Biochemist: The binder covers a strand of the target, a neighbouring helix and nearby loops. The target is the type I-E CRISPR-associated protein Cas6/Cse3/CasE from Aeromonas.

Target sequence: MIKFYDYPLRLRQTPFQEAYRVHQQLDTLLQEGNNYRFPYCWHHEKSQINNASEVVFRTITQLPIPGEKCTEIDVVEGMDLSFSVRLFNAVNQTAGGSREATFEDIQKRLPNSLKLSGFELLCVTPIEKGKYFVIKPGQSSFPIPYLDVVLTVTVLDVALAEKALAQGIGRRKAFGCGMLRDIEVI

Starting 87-residue minibinder: RRRRRPIPYLFEFPDEERGGYFLLFFYIDVDEDASEDEIEAKAFEAARAKLEEKLASGEISRELADQALAELEQYFSEEALELFRRR

Structure prediction before any mutation:
């Protein structure tokens, strides 16, 4: 059994809400009092109501933030799940730096990555690819290329799968990747 | 009463006096069918109130509060600001 909480937030709408600023705002909000840390993941949602920067973030700790959506899943070995996820879409190069991953790169690496998260990969359906930037004060910036996918998986390890559902999978979770959304038990 | 919904907001503003940023966190409670202008009018009212709290507590200076208020007025639509001003 895994239980987690999703919280919506409307951020200050600017054309320049970058993942670094979202990460900093969430860290400040969630580290109130400087006495605790807990893992979280987040996703930048598109809103049909307005052009505001809207995010959802997920925790295992219930917070005094309105609009909570609670999810409980009785995770068992052999269970099939479907979910959407934003994957960080880059590979490190031997000569240094990184390049945008091809779909072939993703297909090659994703099965082993999912096994580390407690899942066997059954199917990958690409939705959309894109890119956004992390812009730090003092002119350091770097891209976050991403690929949005729907994954169909089988649970191999209950404890690892529960952690993945609550905390996300893959790299760059601090910058809006890896949250498992639209989870369906098949 | 089941037709109301909360909308939480998290705004950040530059703190040029100390470096970094300060945050406003608040939420508003609106009718489910409220227009976006009505939502923004309530959000502006709540943001101003939160800003005044930070000024009164000494967390921010008068200068930072005035700057943040000006940014809030640029952020929200003129229609929403007019709704806020109406009695």
């Amino acid at each position: 059994m895994i239980k987690f909480y999703d919280y919506p937030l409307r951020l200050r709408q600017t054309p320049f809400q970058e993942a670094y600023r979202v990460h900093q705002q969430l860290d400040t909000l969630l580290q109130e009092g400087n006495n605790y840390r807990f893992p979280y993941c987040w996703h930048h949602e598109k809103s049909q109501i307005n052009n505001a920067s809207e995010v959802v973030f997920r925790t295992i700790t219930q917070l005094p933030i309105p609009g909570e959506k609670c999810t409980e899943i009785d995770v068992v070995e052999g269970m099939d799940l479907s979910f959407s996820v934003r994957l960080f879409n880059a590979v490190n190069q031997t000569a240094g730096g990184s390049r945008e991953a091809t779909f072939e790169d993703i297909q090659k690496r994703l099965p082993n990555s999912l096994k580390l998260s407690g899942f066997e990969l059954l199917c990958v359906t690409p939705i959309e690819k894109g890119k956004y930037f992390v812009i730090k004060p003092g002119q350091s910036s770097f891209p976050i290329p991403y690929l949005d996918v729907v994954l169909t998986v089988t649970v191999l390890d209950v404890a690892l799968a529960e952690k993945a559902l609550a905390q996300g999978i893959g790299r760059r979770k601090a910058f809006g990747c890896g949250m498992l959304r639209d989870i369906e038990v098949i | 009463r089941r037709r109301r919904r909360p909308i939480p907001y998290l705004f950040e503003f530059p703190d040029e006096e100390r470096g970094g940023y300060f945050l406003l966190f608040f939420y508003i409670d609106v009718d489910e069918d409220a227009s976006e202008d009505e939502i923004e009018a309530k959000a502006f009212e709540a943001a101003r109130a939160k800003l005044e709290e930070k000024l009164a507590s000494g967390e921010i200076s008068r200068e930072l509060a005035d700057q943040a208020l000006a940014e809030l007025e640029q952020y929200f639509s003129e229609e929403a600001l007019e709704l806020f001003r109406r009695r």

Structural biologist: Every structure and outcome here reflects a computed view of the interface, with nothing measured at the bench.

Biochemist: Would a candidate with E12N, in the binder's first strand, and E36I, in its first helix, be preferred over the start?

Structural biologist: No, the start is predicted to bind far better. Its Glu12 and Glu36 form salt bridges with target Arg21 and Arg10, respectively. Both charges go and no reliable pose emerges, but neither substitution can be blamed separately.

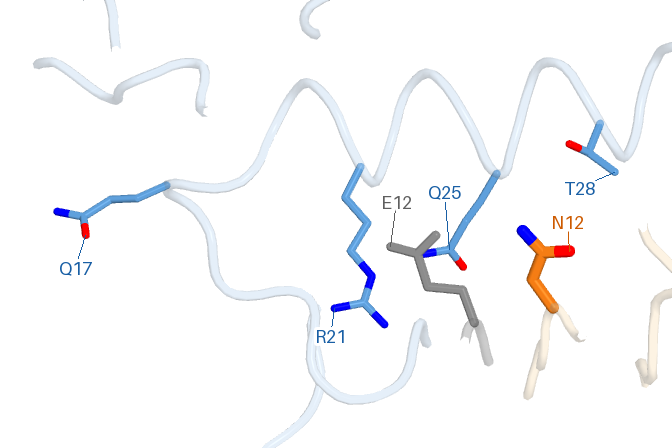
E12N near target Arg21 and Gln25, with the old side chain gray, the new orange and target residues blue. Throughout, dashed lines are the polar contacts of just the one model drawn; some don't hold up in repeat predictions, and the text doesn't count them.

Biochemist: What would you expect from F11E, in that first strand?

Structural biologist: Probably weaker binding. Binder Phe11 rests against target Leu11 and Arg12, while the glutamate candidate has no dependable placement. A nearby arginine apparently cannot compensate for losing the ring.

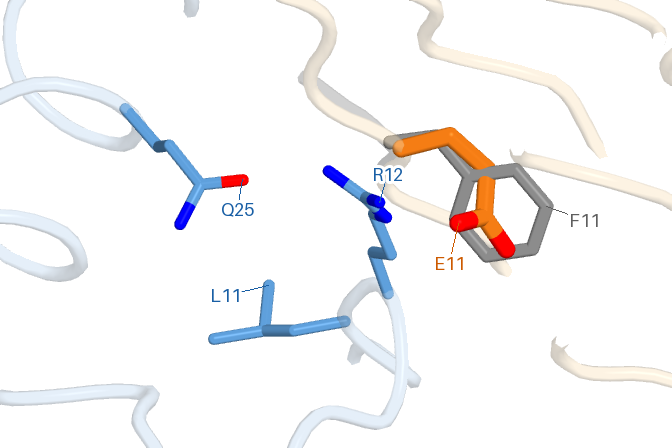
F11E overlaid on the earlier pose, beside target Leu11 and Arg12.

Biochemist: Would P6L, earlier in the strand, make binding worse or better?

Structural biologist: Neither, by prediction. Leucine lies against target Pro66 just as proline does, so either nonpolar side chain seems adequate.

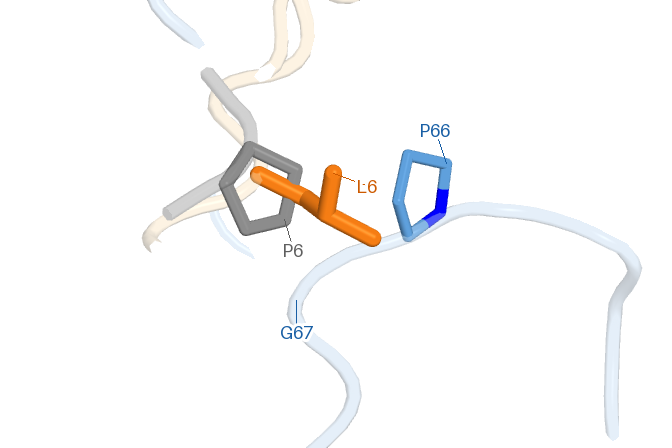
P6L beside target Pro66 and Gly67.

Biochemist: Which way does affinity move with E12H?

Structural biologist: Sharply downward in the prediction, with no trustworthy pose. Binder Glu12 touches target Gln25 and pairs with Arg21, and histidine presumably cannot replace that charge attraction.

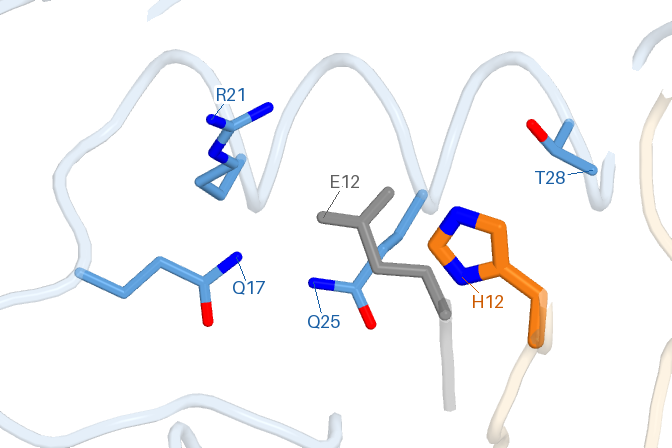
E12H near target Arg21 and Gln25.

Biochemist: What do you anticipate from P6K with I7E?

Structural biologist: A large predicted decline. Binder Pro6 and Ile7 lean on target Pro66 and Arg10, and with both positions charged, the docking becomes uncertain. Lost nonpolar contact at either could be responsible.

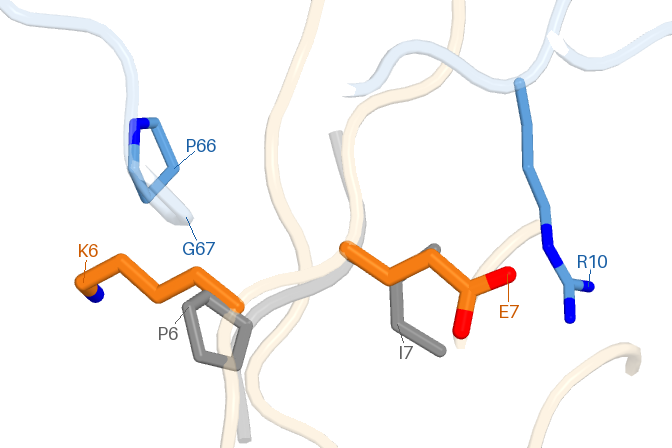
P6K and I7E overlaid on the earlier pose, near target Pro66 and Arg10.

Biochemist: Would L23E, in the second strand, be preferred over the running best?

Structural biologist: No, the start keeps a wide predicted lead. Binder Leu23 meets Thr28 on the target helix, and glutamate yields no convincing pose. A charge may be costly against this uncharged patch.

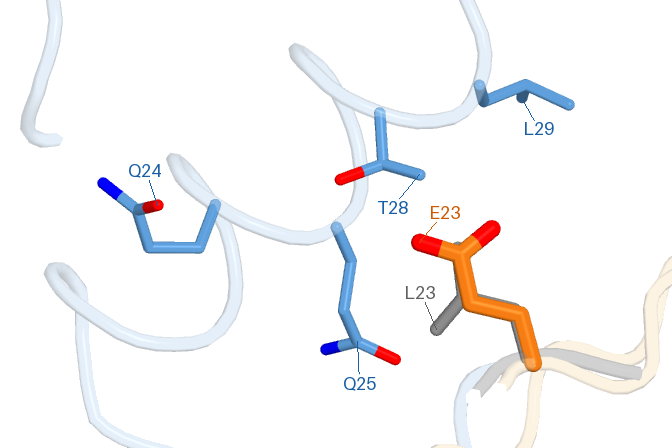
L23E overlaid on the earlier pose, near target Gln25, Thr28 and Leu29.

Biochemist: What should E71A, in the second helix, do to binding?

Structural biologist: Probably strengthen it, so this becomes the running best. Binder Glu71 forms a salt bridge with target Arg12, whereas alanine makes no lasting contact. However, binder Glu40 now pairs with target Arg10 and Arg12, and binder Glu12 hydrogen-bonds to target Gln25. These gains may outweigh the lost bridge and some lost packing.

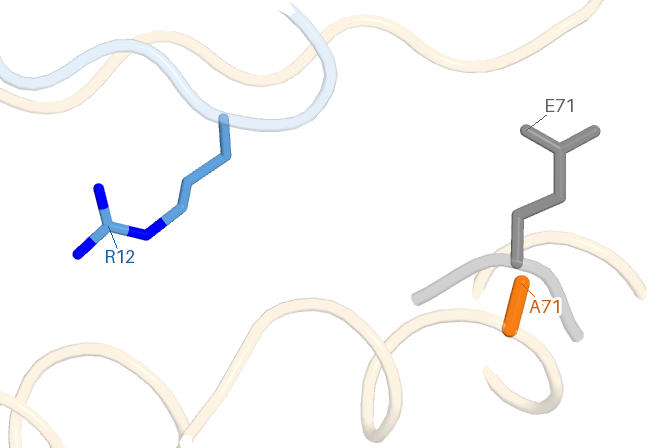
E71A beside target Arg12.

Biochemist: On that background, is Y9W with E36D worse or better?

Structural biologist: Worse, as modelled. Tryptophan retains binder Tyr9's packing against target Arg10 and Arg12 but loses its hydrogen bond to Arg10. The shorter Asp36 hardly reaches that arginine, and binder Glu40's bridge to it also goes. Either substitution could be responsible.

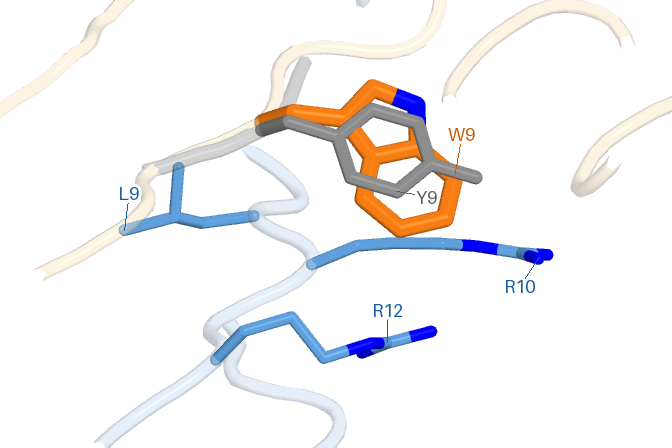
Y9W near target Leu9, Arg10 and Arg12.

Biochemist: Where does L10F, in the first strand, take affinity?

Structural biologist: Downward, in the prediction. Binder Leu10 nestles among target Leu9, Leu11 and Gln25. Phenylalanine keeps the backbone hydrogen bonds to target Arg10 and Arg12 but loses Leu9, and binder Leu23 leaves target Thr28. The ring may be too bulky.

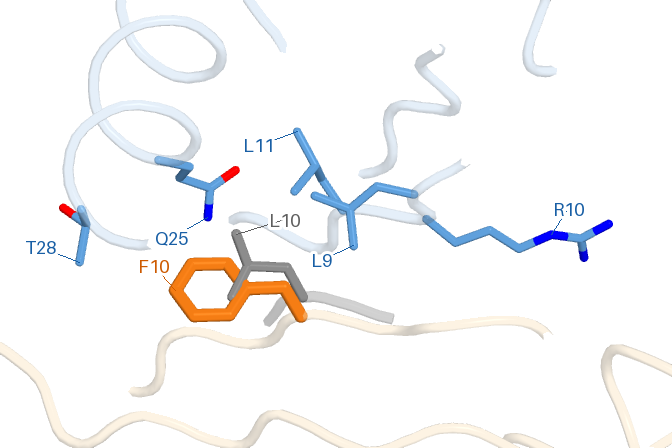
L10F among target Leu9, Leu11 and Gln25.

Biochemist: And what do you anticipate from L10N?

Structural biologist: A steep computed decline, without a credible pose. Asparagine puts a polar amide where leucine meets the target's two leucines. Taken with phenylalanine, this suggests both shape and nonpolar character matter.

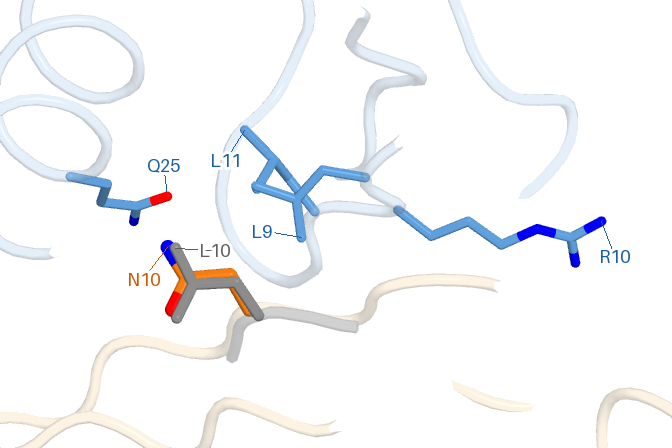
L10N overlaid on the earlier pose, near target Leu9 and Leu11.

Biochemist: Would Y9L be preferred over the running best?

Structural biologist: No, the running best is predicted to bind far better, and the candidate's placement is uncertain. Leucine lacks both tyrosine's hydroxyl and the flat ring lying against target Arg10 and Arg12, and both plausibly contribute.

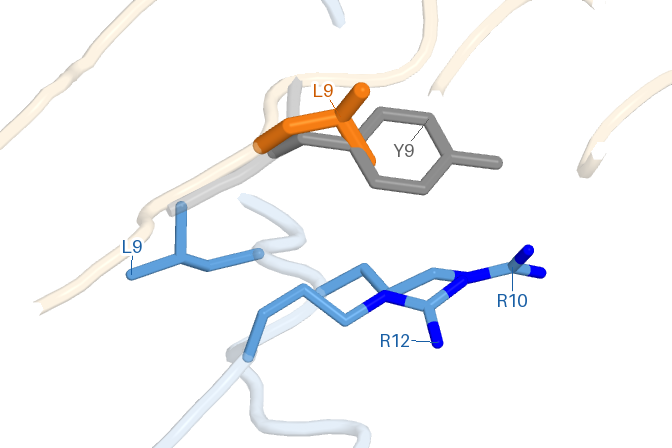
Y9L near target Arg10 and Arg12.

Biochemist: What do you expect from P8N, in the first strand, with Y75F, in the second helix?

Structural biologist: Probably much stronger binding, and both carry forward. Binder Asn8 keeps proline's contact with target Leu9 and backbone bond to Arg10, and adds hydrogen bonds to the backbones of target Pro8 and Pro66. Binder Phe75 loses tyrosine's hydrogen bonds to target Arg12 and Gln13 but packs against both. The amide's new bonds are a tempting explanation, though neither substitution appears alone.

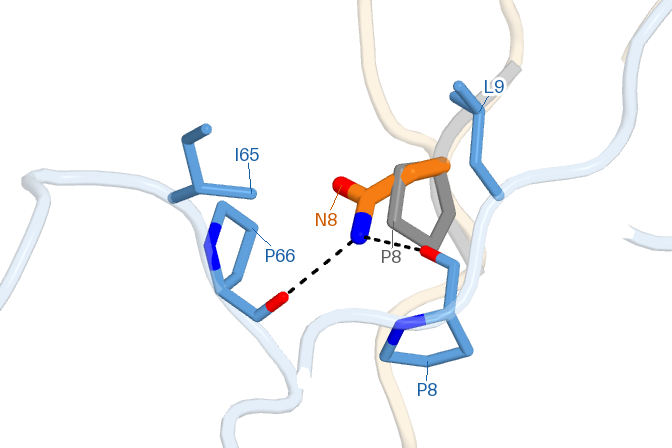
P8N near target Pro8, Leu9 and Pro66.

Biochemist: Does E12D make that design worse or better?

Structural biologist: Worse, by prediction. Aspartate keeps the salt bridge to target Arg21 but loses glutamate's hydrogen bonds to target Arg12, Thr14 and Gln25. Charge alone seems insufficient without the reach.

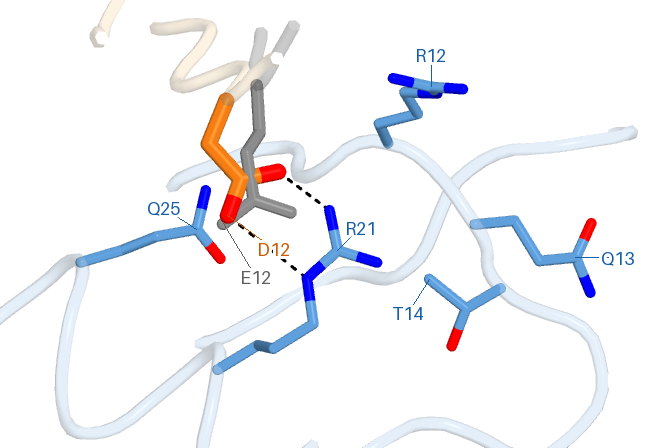
E12D near target Arg12, Thr14, Arg21 and Gln25.

Biochemist: Which way does affinity go with L23N?

Structural biologist: Upward in the model, making this the running best. Binder Leu23 presses against target Gln25 and Thr28, while asparagine only grazes them, so the contacts don't explain the gain. It does suggest that glutamate's trouble here is charge or length rather than polarity.

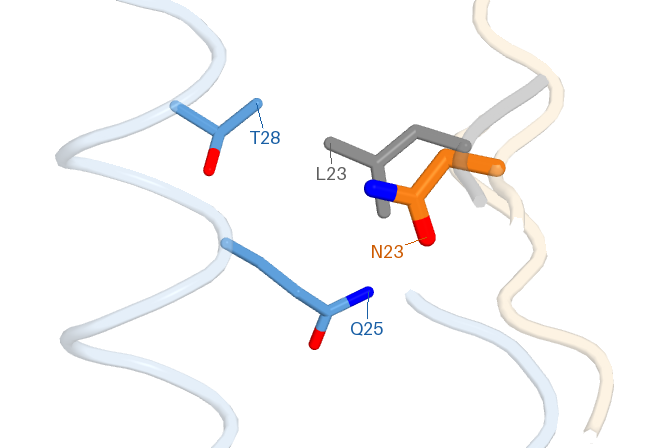
L23N beside target Gln25 and Thr28.

Biochemist: What do you anticipate from E36L with E40R, both in the first helix?

Structural biologist: A large predicted decline. The two glutamates' salt bridges to target Arg10, and Glu40's to Arg12, disappear. Binder Leu36 and Arg40 merely brush target Ile49 and Asn50, and the pose shifts. Losing negative charge beside those arginines is the likely cause, though the substitutions' shares are unknown.

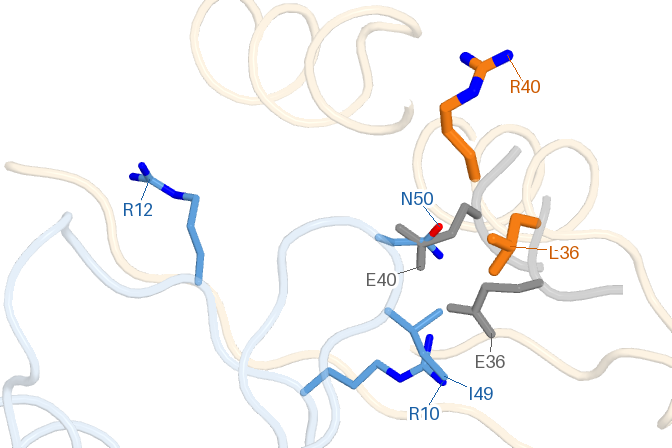
E36L and E40R near target Arg10, Arg12, Ile49 and Asn50.

Biochemist: Which design is best overall?

Structural biologist: The one carrying P8N, L23N, E71A and Y75F. It is predicted to bind far better than the start, with a confidently modelled interface.

Final sequence: RRRRRPINYLFEFPDEERGGYFNLFFYIDVDEDASEDEIEAKAFEAARAKLEEKLASGEISRELADQALAALEQFFSEEALELFRRR

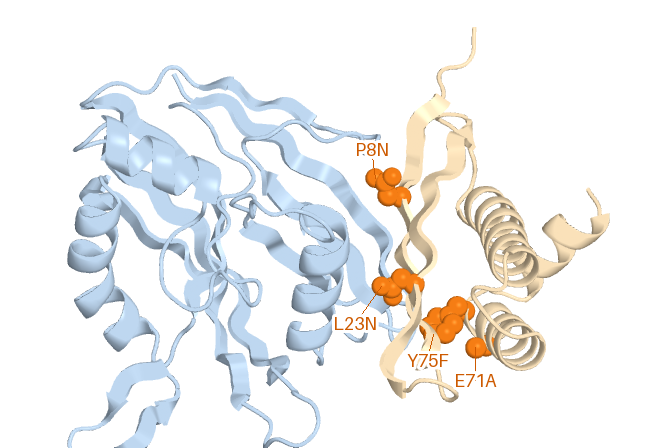
The final complex, target pale blue and binder pale orange, with side chains that differ from the start as orange spheres.

Biochemist: So what does this target want from a binder?

Structural biologist: The predictions favor a strand pairing with the target's backbone at Arg10 and Arg12. Along that binder strand, they favor tyrosine at 9 and phenylalanine at 11 against those arginines, leucine at 10 against the target's leucines, and glutamate at 12 reaching target Arg21. Asn8 and Phe75 are favored as a pair. Binder Phe25 and Tyr27 cover the nonpolar patch around target Leu29, Ile65 and Pro66, though neither is varied.

Glutamates at binder positions 36 and 40 suit the target's arginines, yet alanine does better at 71, so not every salt bridge is worth keeping. The predictions argue against glutamate at 11 or 23, charging 6 and 7 together, a ring or amide at 10, and shortening or neutralizing the acid at 12.